# Designing a minibinder against a bacterial HPr domain

A leucine stands out from one helix of the target, a bacterial HPr domain-containing protein, and the starting binder gathers side chains from all three of its helices around it. Nearby lie glycine-containing loops, an arginine and an aspartate. All structures here are computed, and so is every verdict on whether a change strengthens binding, weakens it or leaves it alone.

Target sequence: MKPLEKELTVNNPNGVHGRVASHLARIAGTYDATVHIVYEKTAIDCTAILDVLSMGLVYGTRLKIRIGGRERKKAMAEVEKLFFRRDDP

Starting binder, 82 residues: MLSPEDEKILLKKLKKVIKRFRKKGLDFSEDDIEDLVEALKNSEEFQALKLSPGSDSPMTKDEFRAIVLKAKKEVEEELKNQ

The predicted pose of the binder on its target:
Amino acid sequence: MKPLEKELTVNNPNGVHGRVASHLARIAGTYDATVHIVYEKTAIDCTAILDVLSMGLVYGTRLKIRIGGRERKKAMAEVEKLFFRRDDP
Amino acid sequence: MLSPEDEKILLKKLKKVIKRFRKKGLDFSEDDIEDLVEALKNSEEFQALKLSPGSDSPMTKDEFRAIVLKAKKEVEEELKNQ
Repeated sequence: MKPLEKELTVNNPNGVHGRVASHLARIAGTYDATVHIVYEKTAIDCTAILDVLSMGLVYGTRLKIRIGGRERKKAMAEVEKLFFRRDDP
Repeated sequence: MLSPEDEKILLKKLKKVIKRFRKKGLDFSEDDIEDLVEALKNSEEFQALKLSPGSDSPMTKDEFRAIVLKAKKEVEEELKNQ
């Protein structure tokens, strides 16, 4: 089963900080799906919150989201909603 | 409360996050501390951490907060020595 990939932009002025990273990890844990952030040739499993936070993803950053698994479409929709937000979730 | 090895690993990771904030010119405020504590408590990665080997109790928010505060203090001390 081929994973979905989509380029998204960080729209939160504070970047991918604690609340955004926590929400992203919750999405990755809710669905039968494996969610990765791909940035600067590095792929990080979104359940690894501290690794995600350490990437330093600031406002305006473009990155790829790669989602595999049975519920990859549902997970991608939730990730898109999260990244479209300009406020904390 | 964690094994010394697990605590060392967690502290190193937390310090990296805090240093990223400081490098970006952001203060790591009380709100940032509580956001990180909540993220750690709710993450699948850390939900199974225990106070010690053989303990059945998962770490509490207060225990996560203590480690985050320790990491913040260590980063602040390292920056004073630069």

That leucine is the target's Leu50. Each mutant is made from, and compared with, the best design so far, called the template.

## Around the target's Leu50, Ser54 and Arg19

What does K16R do on the binder's first helix? It is predicted to be tolerated. Lys16 lies against the target's Ser54, and arginine keeps that contact while forming a salt bridge to the target's Asp51. The binder's Phe46 also picks up the target's Ile49. These additions bring no clear advantage, and the template stays.

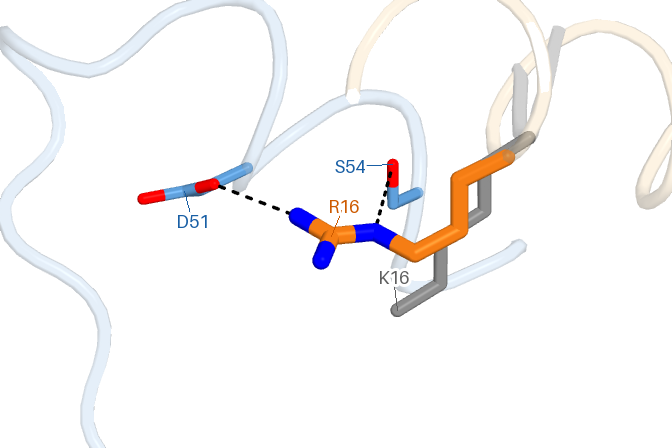
K16R beside the target's Asp51 and Ser54, with the old side chain gray, the new one orange and target residues blue. The close-ups each come from a single predicted structure, whose polar contacts are dashed; the description keeps to bonds found in a majority of the models.

What about L14V and K16E together, on the same helix? The prediction hardly moves, so neither is adopted. The shorter Val14 only grazes the target's Leu50, where leucine packed, and Glu16 all but lets go of the target's Ser54. Even with the charge reversed at 16, this template seems able to spare some contact at both places.

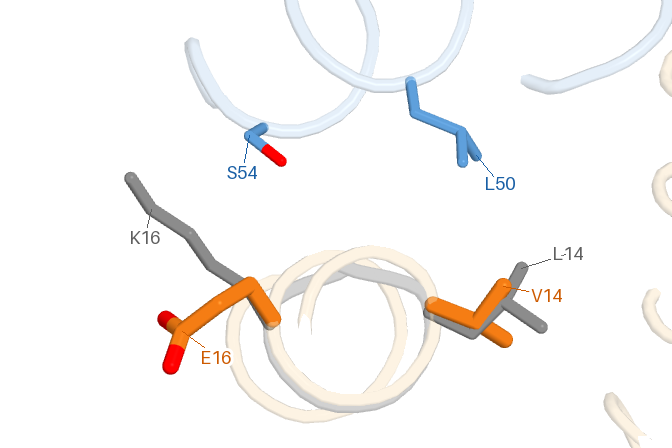
L14V and K16E with the target's Leu50 and Ser54.

On the second helix, how do D35E and A39L fare? They come out level in the prediction and are not kept. Asp35 forms a salt bridge with the target's Arg19, whereas the longer Glu35 hydrogen-bonds to that residue's backbone. Leu39 retains alanine's contact with the target's Ile49 and adds Gly18, while the binder's Lys13 pairs with the target's Asp51. Gains and losses may simply cancel.

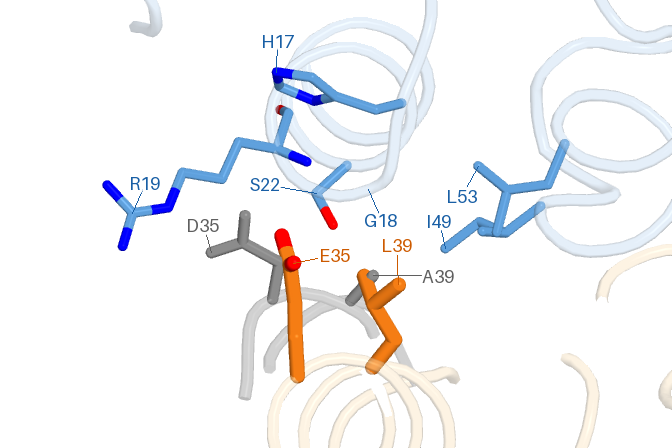
D35E and A39L with target residues including Gly18, Arg19 and Ile49.

## The target's Ser54 to Val58 and the helix facing them

What follows from R20M, on the first helix? The modelled interaction gets stronger. Arg20 hydrogen-bonds to the backbone of the target's Ser54 and Met55. Methionine gives up those bonds, stays against Ser54 and extends its packing to the target's Gly56. Glycine leaves a flat surface, and a flexible nonpolar chain can probably cover it without the cost of stripping water from a charge. This mutant becomes the template.

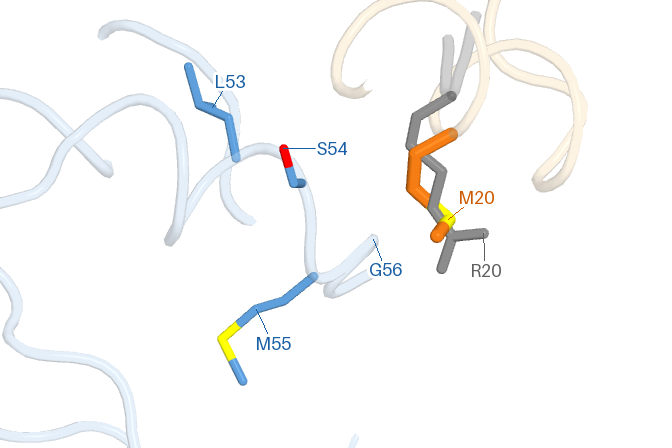
R20M with the target's Leu53, Ser54, Met55 and Gly56.

How does the first helix take K13N with F21Q? The result is a large predicted loss. Asn13 still touches the target's Leu50, but Gln21 scarcely reaches the target's His17, on which phenylalanine rested, and the binder's Met20 comes off the target's Ser54. Removing either the aromatic ring or lysine's long, charged chain could be responsible. Both original residues stay.

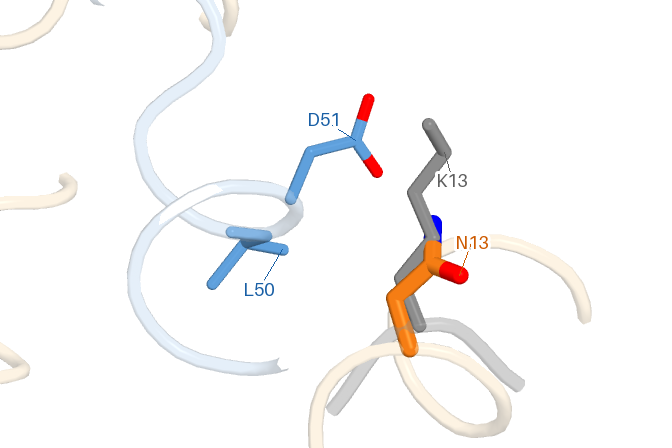
K13N with the target's Leu50 and Asp51.

Further along that helix, what does K24H bring? It is expected to hurt, and is set aside. Lys24 stretches over the target's Gly56 and Val58, while histidine touches only Val58. A short, rigid ring seems less able to follow this loop than an unbranched chain.

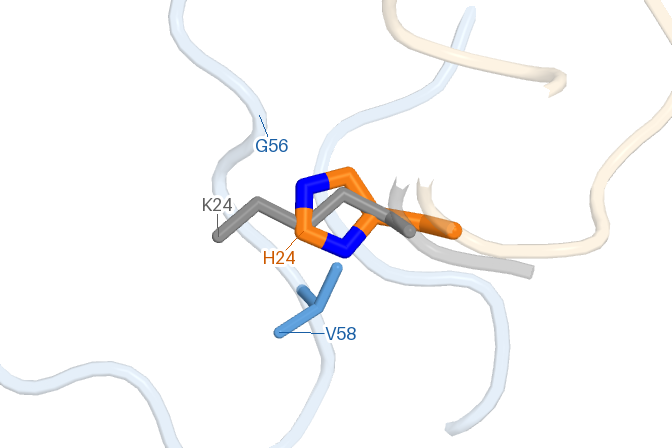
K24H with the target's Gly56 and Val58.

## The target's Ile49 and the flanks of the site

What happens with E45I and F46Y, in the binder's third helix? The pair is predicted to be advantageous, though neither new residue does much at the interface. Glu45 only brushes the target's Thr47, Ala48 and Ile49 in this template, and Ile45 brushes just Ile49. Tyr46 gives up phenylalanine's packing on the target's Leu50.

The binder as a whole shifts, however. Its Phe21 gains the target's Leu53, its Asp32 meets the target's Gly18 with a backbone hydrogen bond, and its Leu40 leaves Leu50. The benefit may come from this new seating, and cannot be assigned to either change alone. Both enter the template.

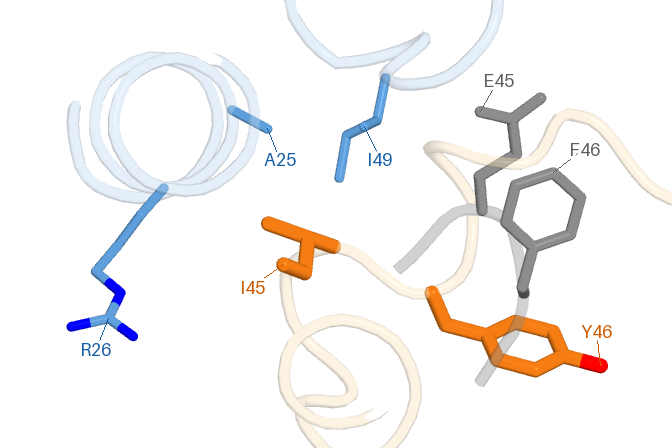
E45I and F46Y near the target's Ala25, Arg26 and Ile49, with the old binder laid onto the new pose.

In this seating, what comes of K16R plus L40F on the second helix? The mutant falls behind in the prediction and is dropped. Arg16 has a lighter touch on the target's Ser54 than lysine had, and neither leucine nor phenylalanine at 40 holds the target steadily. The binder's Phe21 gains the target's His17, while its Asp32 stops packing on Gly18. Since K16R was harmless earlier, the bulky ring may be disturbing the binder's own packing, but the contacts do not settle it.

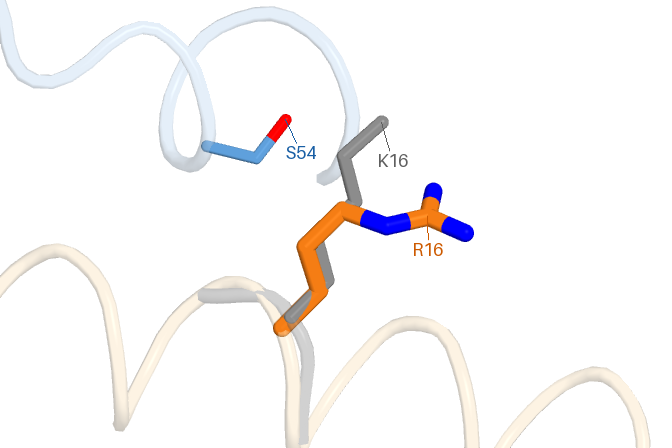
K16R with the target's Ser54.

And D35E combined with I45Q? The modelled interaction gets much weaker. Asp35 has both a salt bridge and a backbone hydrogen bond to the target's Arg19, and Glu35 abandons them for a hydrogen bond to the target's His17. Gln45 bonds to the backbone of the target's Ile49. The binder moves, returning its Leu40 and Tyr46 to Leu50 and losing its Phe21 contact with Leu53 and its Asp32 contacts with Gly18. Much of the preceding rearrangement is undone, and the template stands.

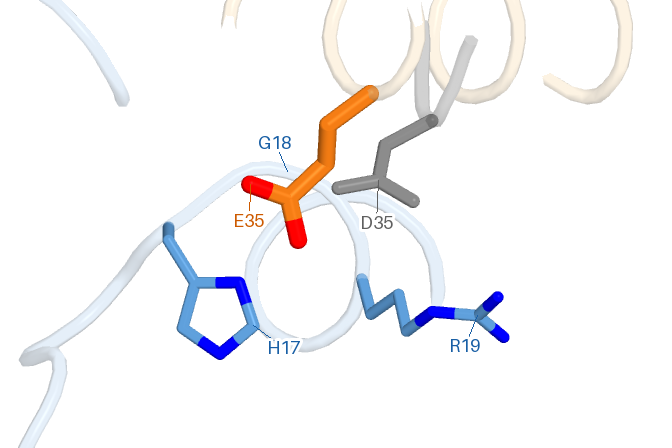
D35E with the target's His17, Gly18 and Arg19, the old binder laid onto the new pose.

## The first helix from Leu50 to the target's loops

The binder's Leu10 only skims the target's Leu50, so what does L10K do? It is predicted to be very damaging. Lysine makes no steady contact with the target, but so small a difference hardly explains the outcome. Leucine may help hold the binder's helices together, a job for which a charged side chain is poorly suited. It stays.

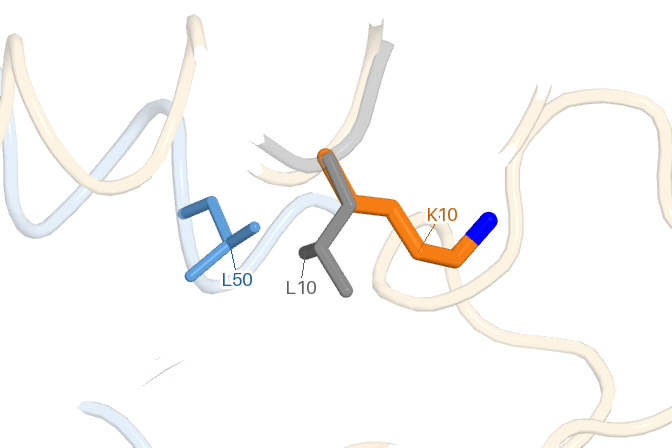
L10K with the target's Leu50.

What if L10Y is paired with K13R? This mutant comes out far behind in the prediction, despite a fuller set of contacts. Tyr10 packs against the target's Leu50, Arg13 reproduces lysine's contacts with Leu50 and Asp51, and the binder's Leu36 gains the target's Gly18. If position 10 supports the fold, tyrosine could be too bulky there, though arginine may share the blame. Neither is kept.

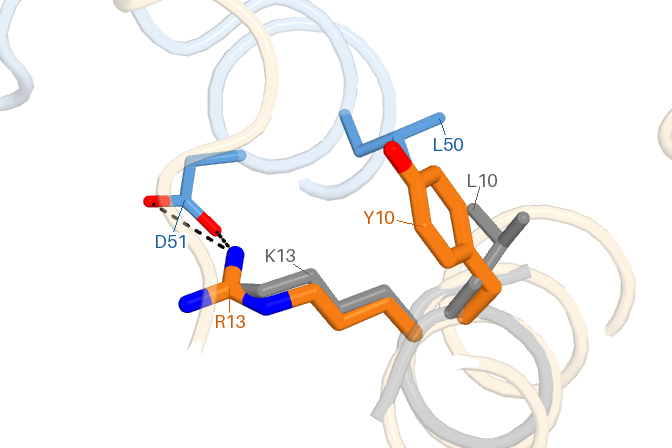
L10Y and K13R with the target's Leu50 and Asp51.

How does K24M work out alongside A39V on the second helix? Together they give a predicted gain. Met24 covers the target's Gly56 and Val58 as lysine did, but without a charge, which fits the idea that this loop suits an unbranched chain. Ala39 hardly reaches the target's Ser22 and Ile49, while valine packs on both and on Ala25, apparently filling a gap.

The binder's Phe21 and Leu26 also gain the target's His17 and Asn14, respectively. Its Lys16 and Val17 ease off the target's Ser54, and its Asp32 off Gly18. The two changes cannot be credited separately, and both join the template.

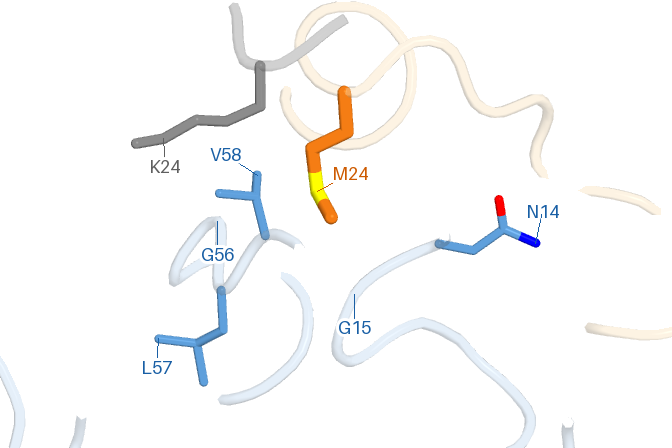
K24M with target residues including Asn14, Gly56 and Val58.

What is the effect of K13L, beside the target's Leu50? It is expected to hurt badly, and no reliable binding arrangement emerges. Lys13 does two jobs in the template, laying its hydrocarbon stem on Leu50 and pairing its charged tip with the target's Asp51. Leucine could supply only the nonpolar part, which plausibly explains the loss. Lysine remains.

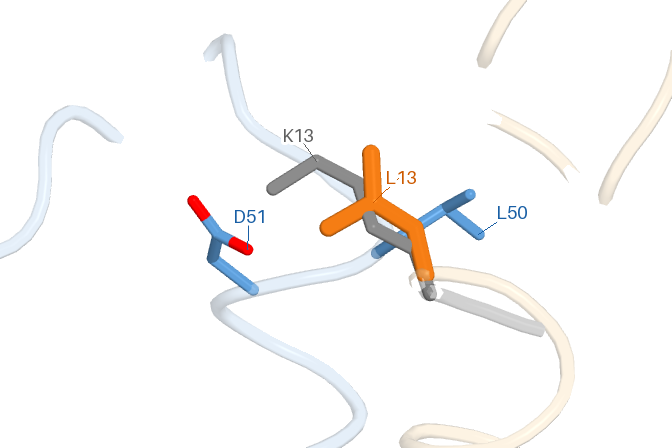
K13L with the target's Leu50 and Asp51, the mutant laid onto the earlier design's pose.

## The third helix and the target's Thr47 to Ile49

The binder's Ile45 now has no steady target contact, so how does I45Q fare alone? The prediction shows a large loss. Gln45 grazes the target's Thr47, Ala48 and Ile49, and the binder shifts. Its Lys16, Val39 and Leu40 gain the target's Ser54, Gly18 and Leu50, respectively, but its Phe21 leaves His17 and Leu53, and its Leu36 leaves Ile49. Isoleucine is retained, and seems to matter through how it positions the binder.

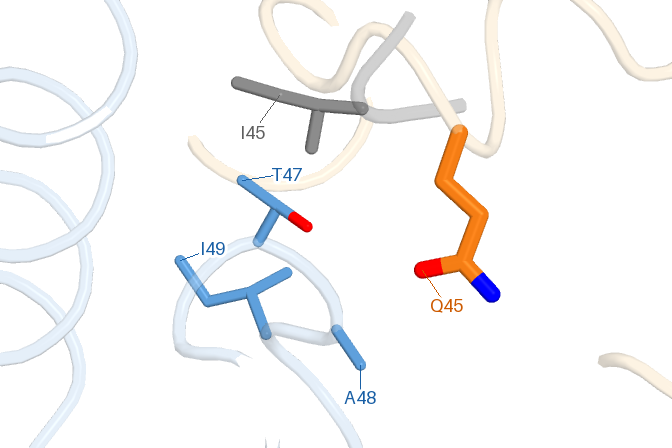
I45Q with the target's Thr47, Ala48 and Ile49, the old binder laid onto the new pose.

What if I45Q comes with its neighbor E44Q? This is predicted to be highly damaging, and is not adopted. Position 44 has no steady hold on the target with either side chain, and Gln45 skims the same target stretch. The binder shifts and makes the same new contacts, this time pulling its Leu36 off the target's Ile49 and Leu53, and its Leu26 off Asn14. Removing the adjacent charge offers no rescue.

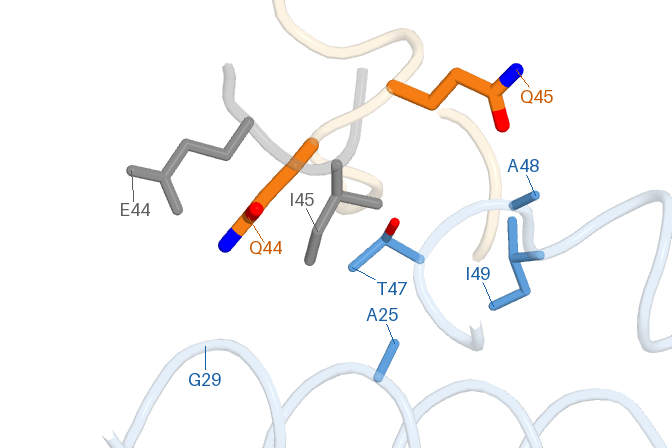
E44Q and I45Q with target residues including Thr47, Ala48 and Ile49.

And I45Q with E5K, near the start of the binder? The mutant lands far behind the template in the prediction and is discarded. Neither Glu5 nor Lys5 engages the target, and Gln45 just brushes the target's Thr47 and Ala48. The binder's Leu40 and Tyr46 settle on Leu50, while its Phe21, Asp35 and Leu36 lose their packing on the target's His17, Arg19 and Ile49, respectively. Glutamine at 45 is the common thread in these losses.

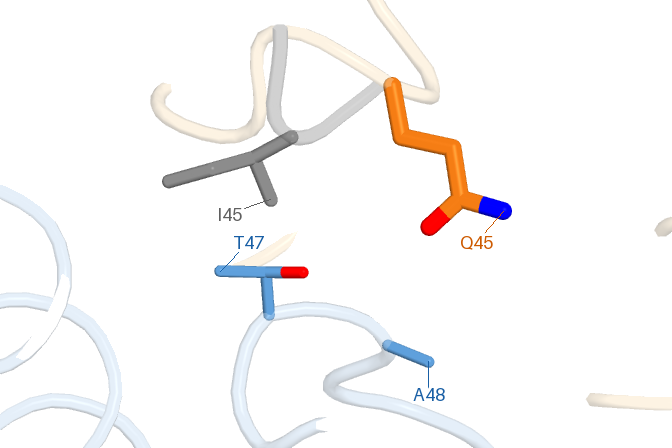
I45Q with the target's Thr47 and Ala48, the old binder laid onto the new pose.

## The target's Arg19, Leu50 and Ser54

What do L14V and D35E do to the present template? The modelled interaction weakens sharply. Val14 loosens leucine's contact with the target's Leu50, and Glu35 trades the Arg19 salt bridge for a backbone hydrogen bond and packing on the target's Gly18. The binder shifts, its Leu40 returning to Leu50 as its Phe21, Leu26 and Leu36 leave the target's Leu53, Asn14 and Ile49. Each change appeared in a tolerated pair on the starting design, so either their combination or the newer seating may be less forgiving. Neither is carried forward.

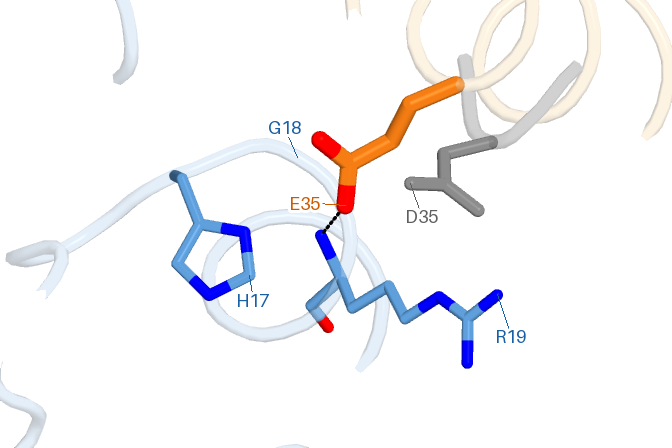
D35E with the target's His17, Gly18 and Arg19, the old binder laid onto the new pose.

What does K16R do by itself in this setting? Predicted binding is essentially unchanged. Lysine and arginine both just skim the target's Ser54, and the binder's Leu36 gains the target's Gly18. Position 16 appears peripheral, and the template stays.

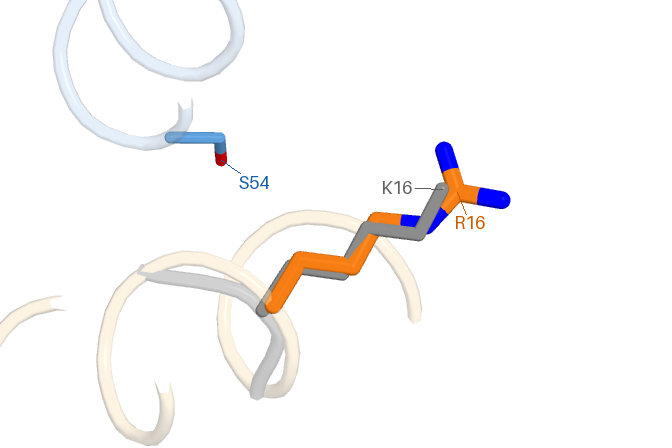
K16R with the target's Ser54.

## The whole interface

The best design carries R20M, K24M, A39V, E45I and F46Y. It comes out far ahead of the starting binder in the prediction, with a confidently modelled interface.

Final binder: MLSPEDEKILLKKLKKVIKMFRKMGLDFSEDDIEDLVEVLKNSEIYQALKLSPGSDSPMTKDEFRAIVLKAKKEVEEELKNQ

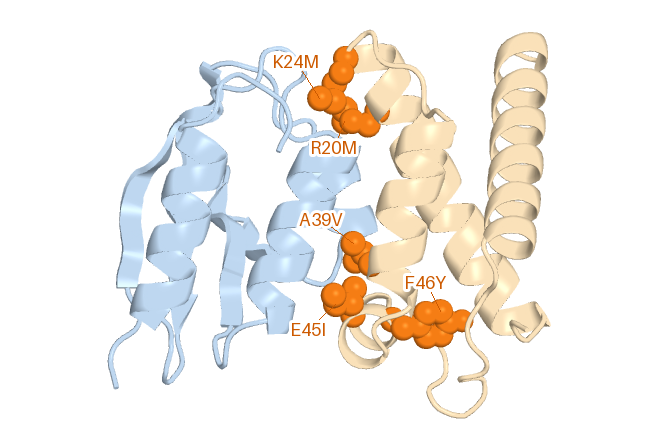
The final complex, with the target pale blue, the binder pale orange and side chains that differ from the start as orange spheres.

So what does this target want? The predictions favor a broad nonpolar cover. The binder's Leu14, Val17 and Leu49 surround the target's Leu50, its Phe21 spans the target's His17 and Leu53, and its Leu36 lies on the target's Ile49 and Leu53. Flexible, uncharged methionines at binder positions 20 and 24 suit the target's stretch from Ser54 to Val58. A compact valine at 39, introduced together with Met24, fits against the target's Ser22, Ala25 and Ile49.

The favored design also has well-placed charges: the binder's Lys13 reaches across the target's Leu50 to Asp51, and its short Asp35 pairs with the target's Arg19. Charge at binder position 16 seems to matter little.

The predictions also favor keeping the binder's Leu10 and Ile45, although they hardly touch the target. They argue against lysine at 10, leucine at 13, histidine at 24 and glutamine at 45. With less certainty, because these came in pairs, they discourage tyrosine at 10, glutamine at 21, glutamate at 35 and phenylalanine at 40. An added hydrogen bond or salt bridge is no guarantee of a predicted gain, and the favored designs are those that keep the nonpolar face seated across the site.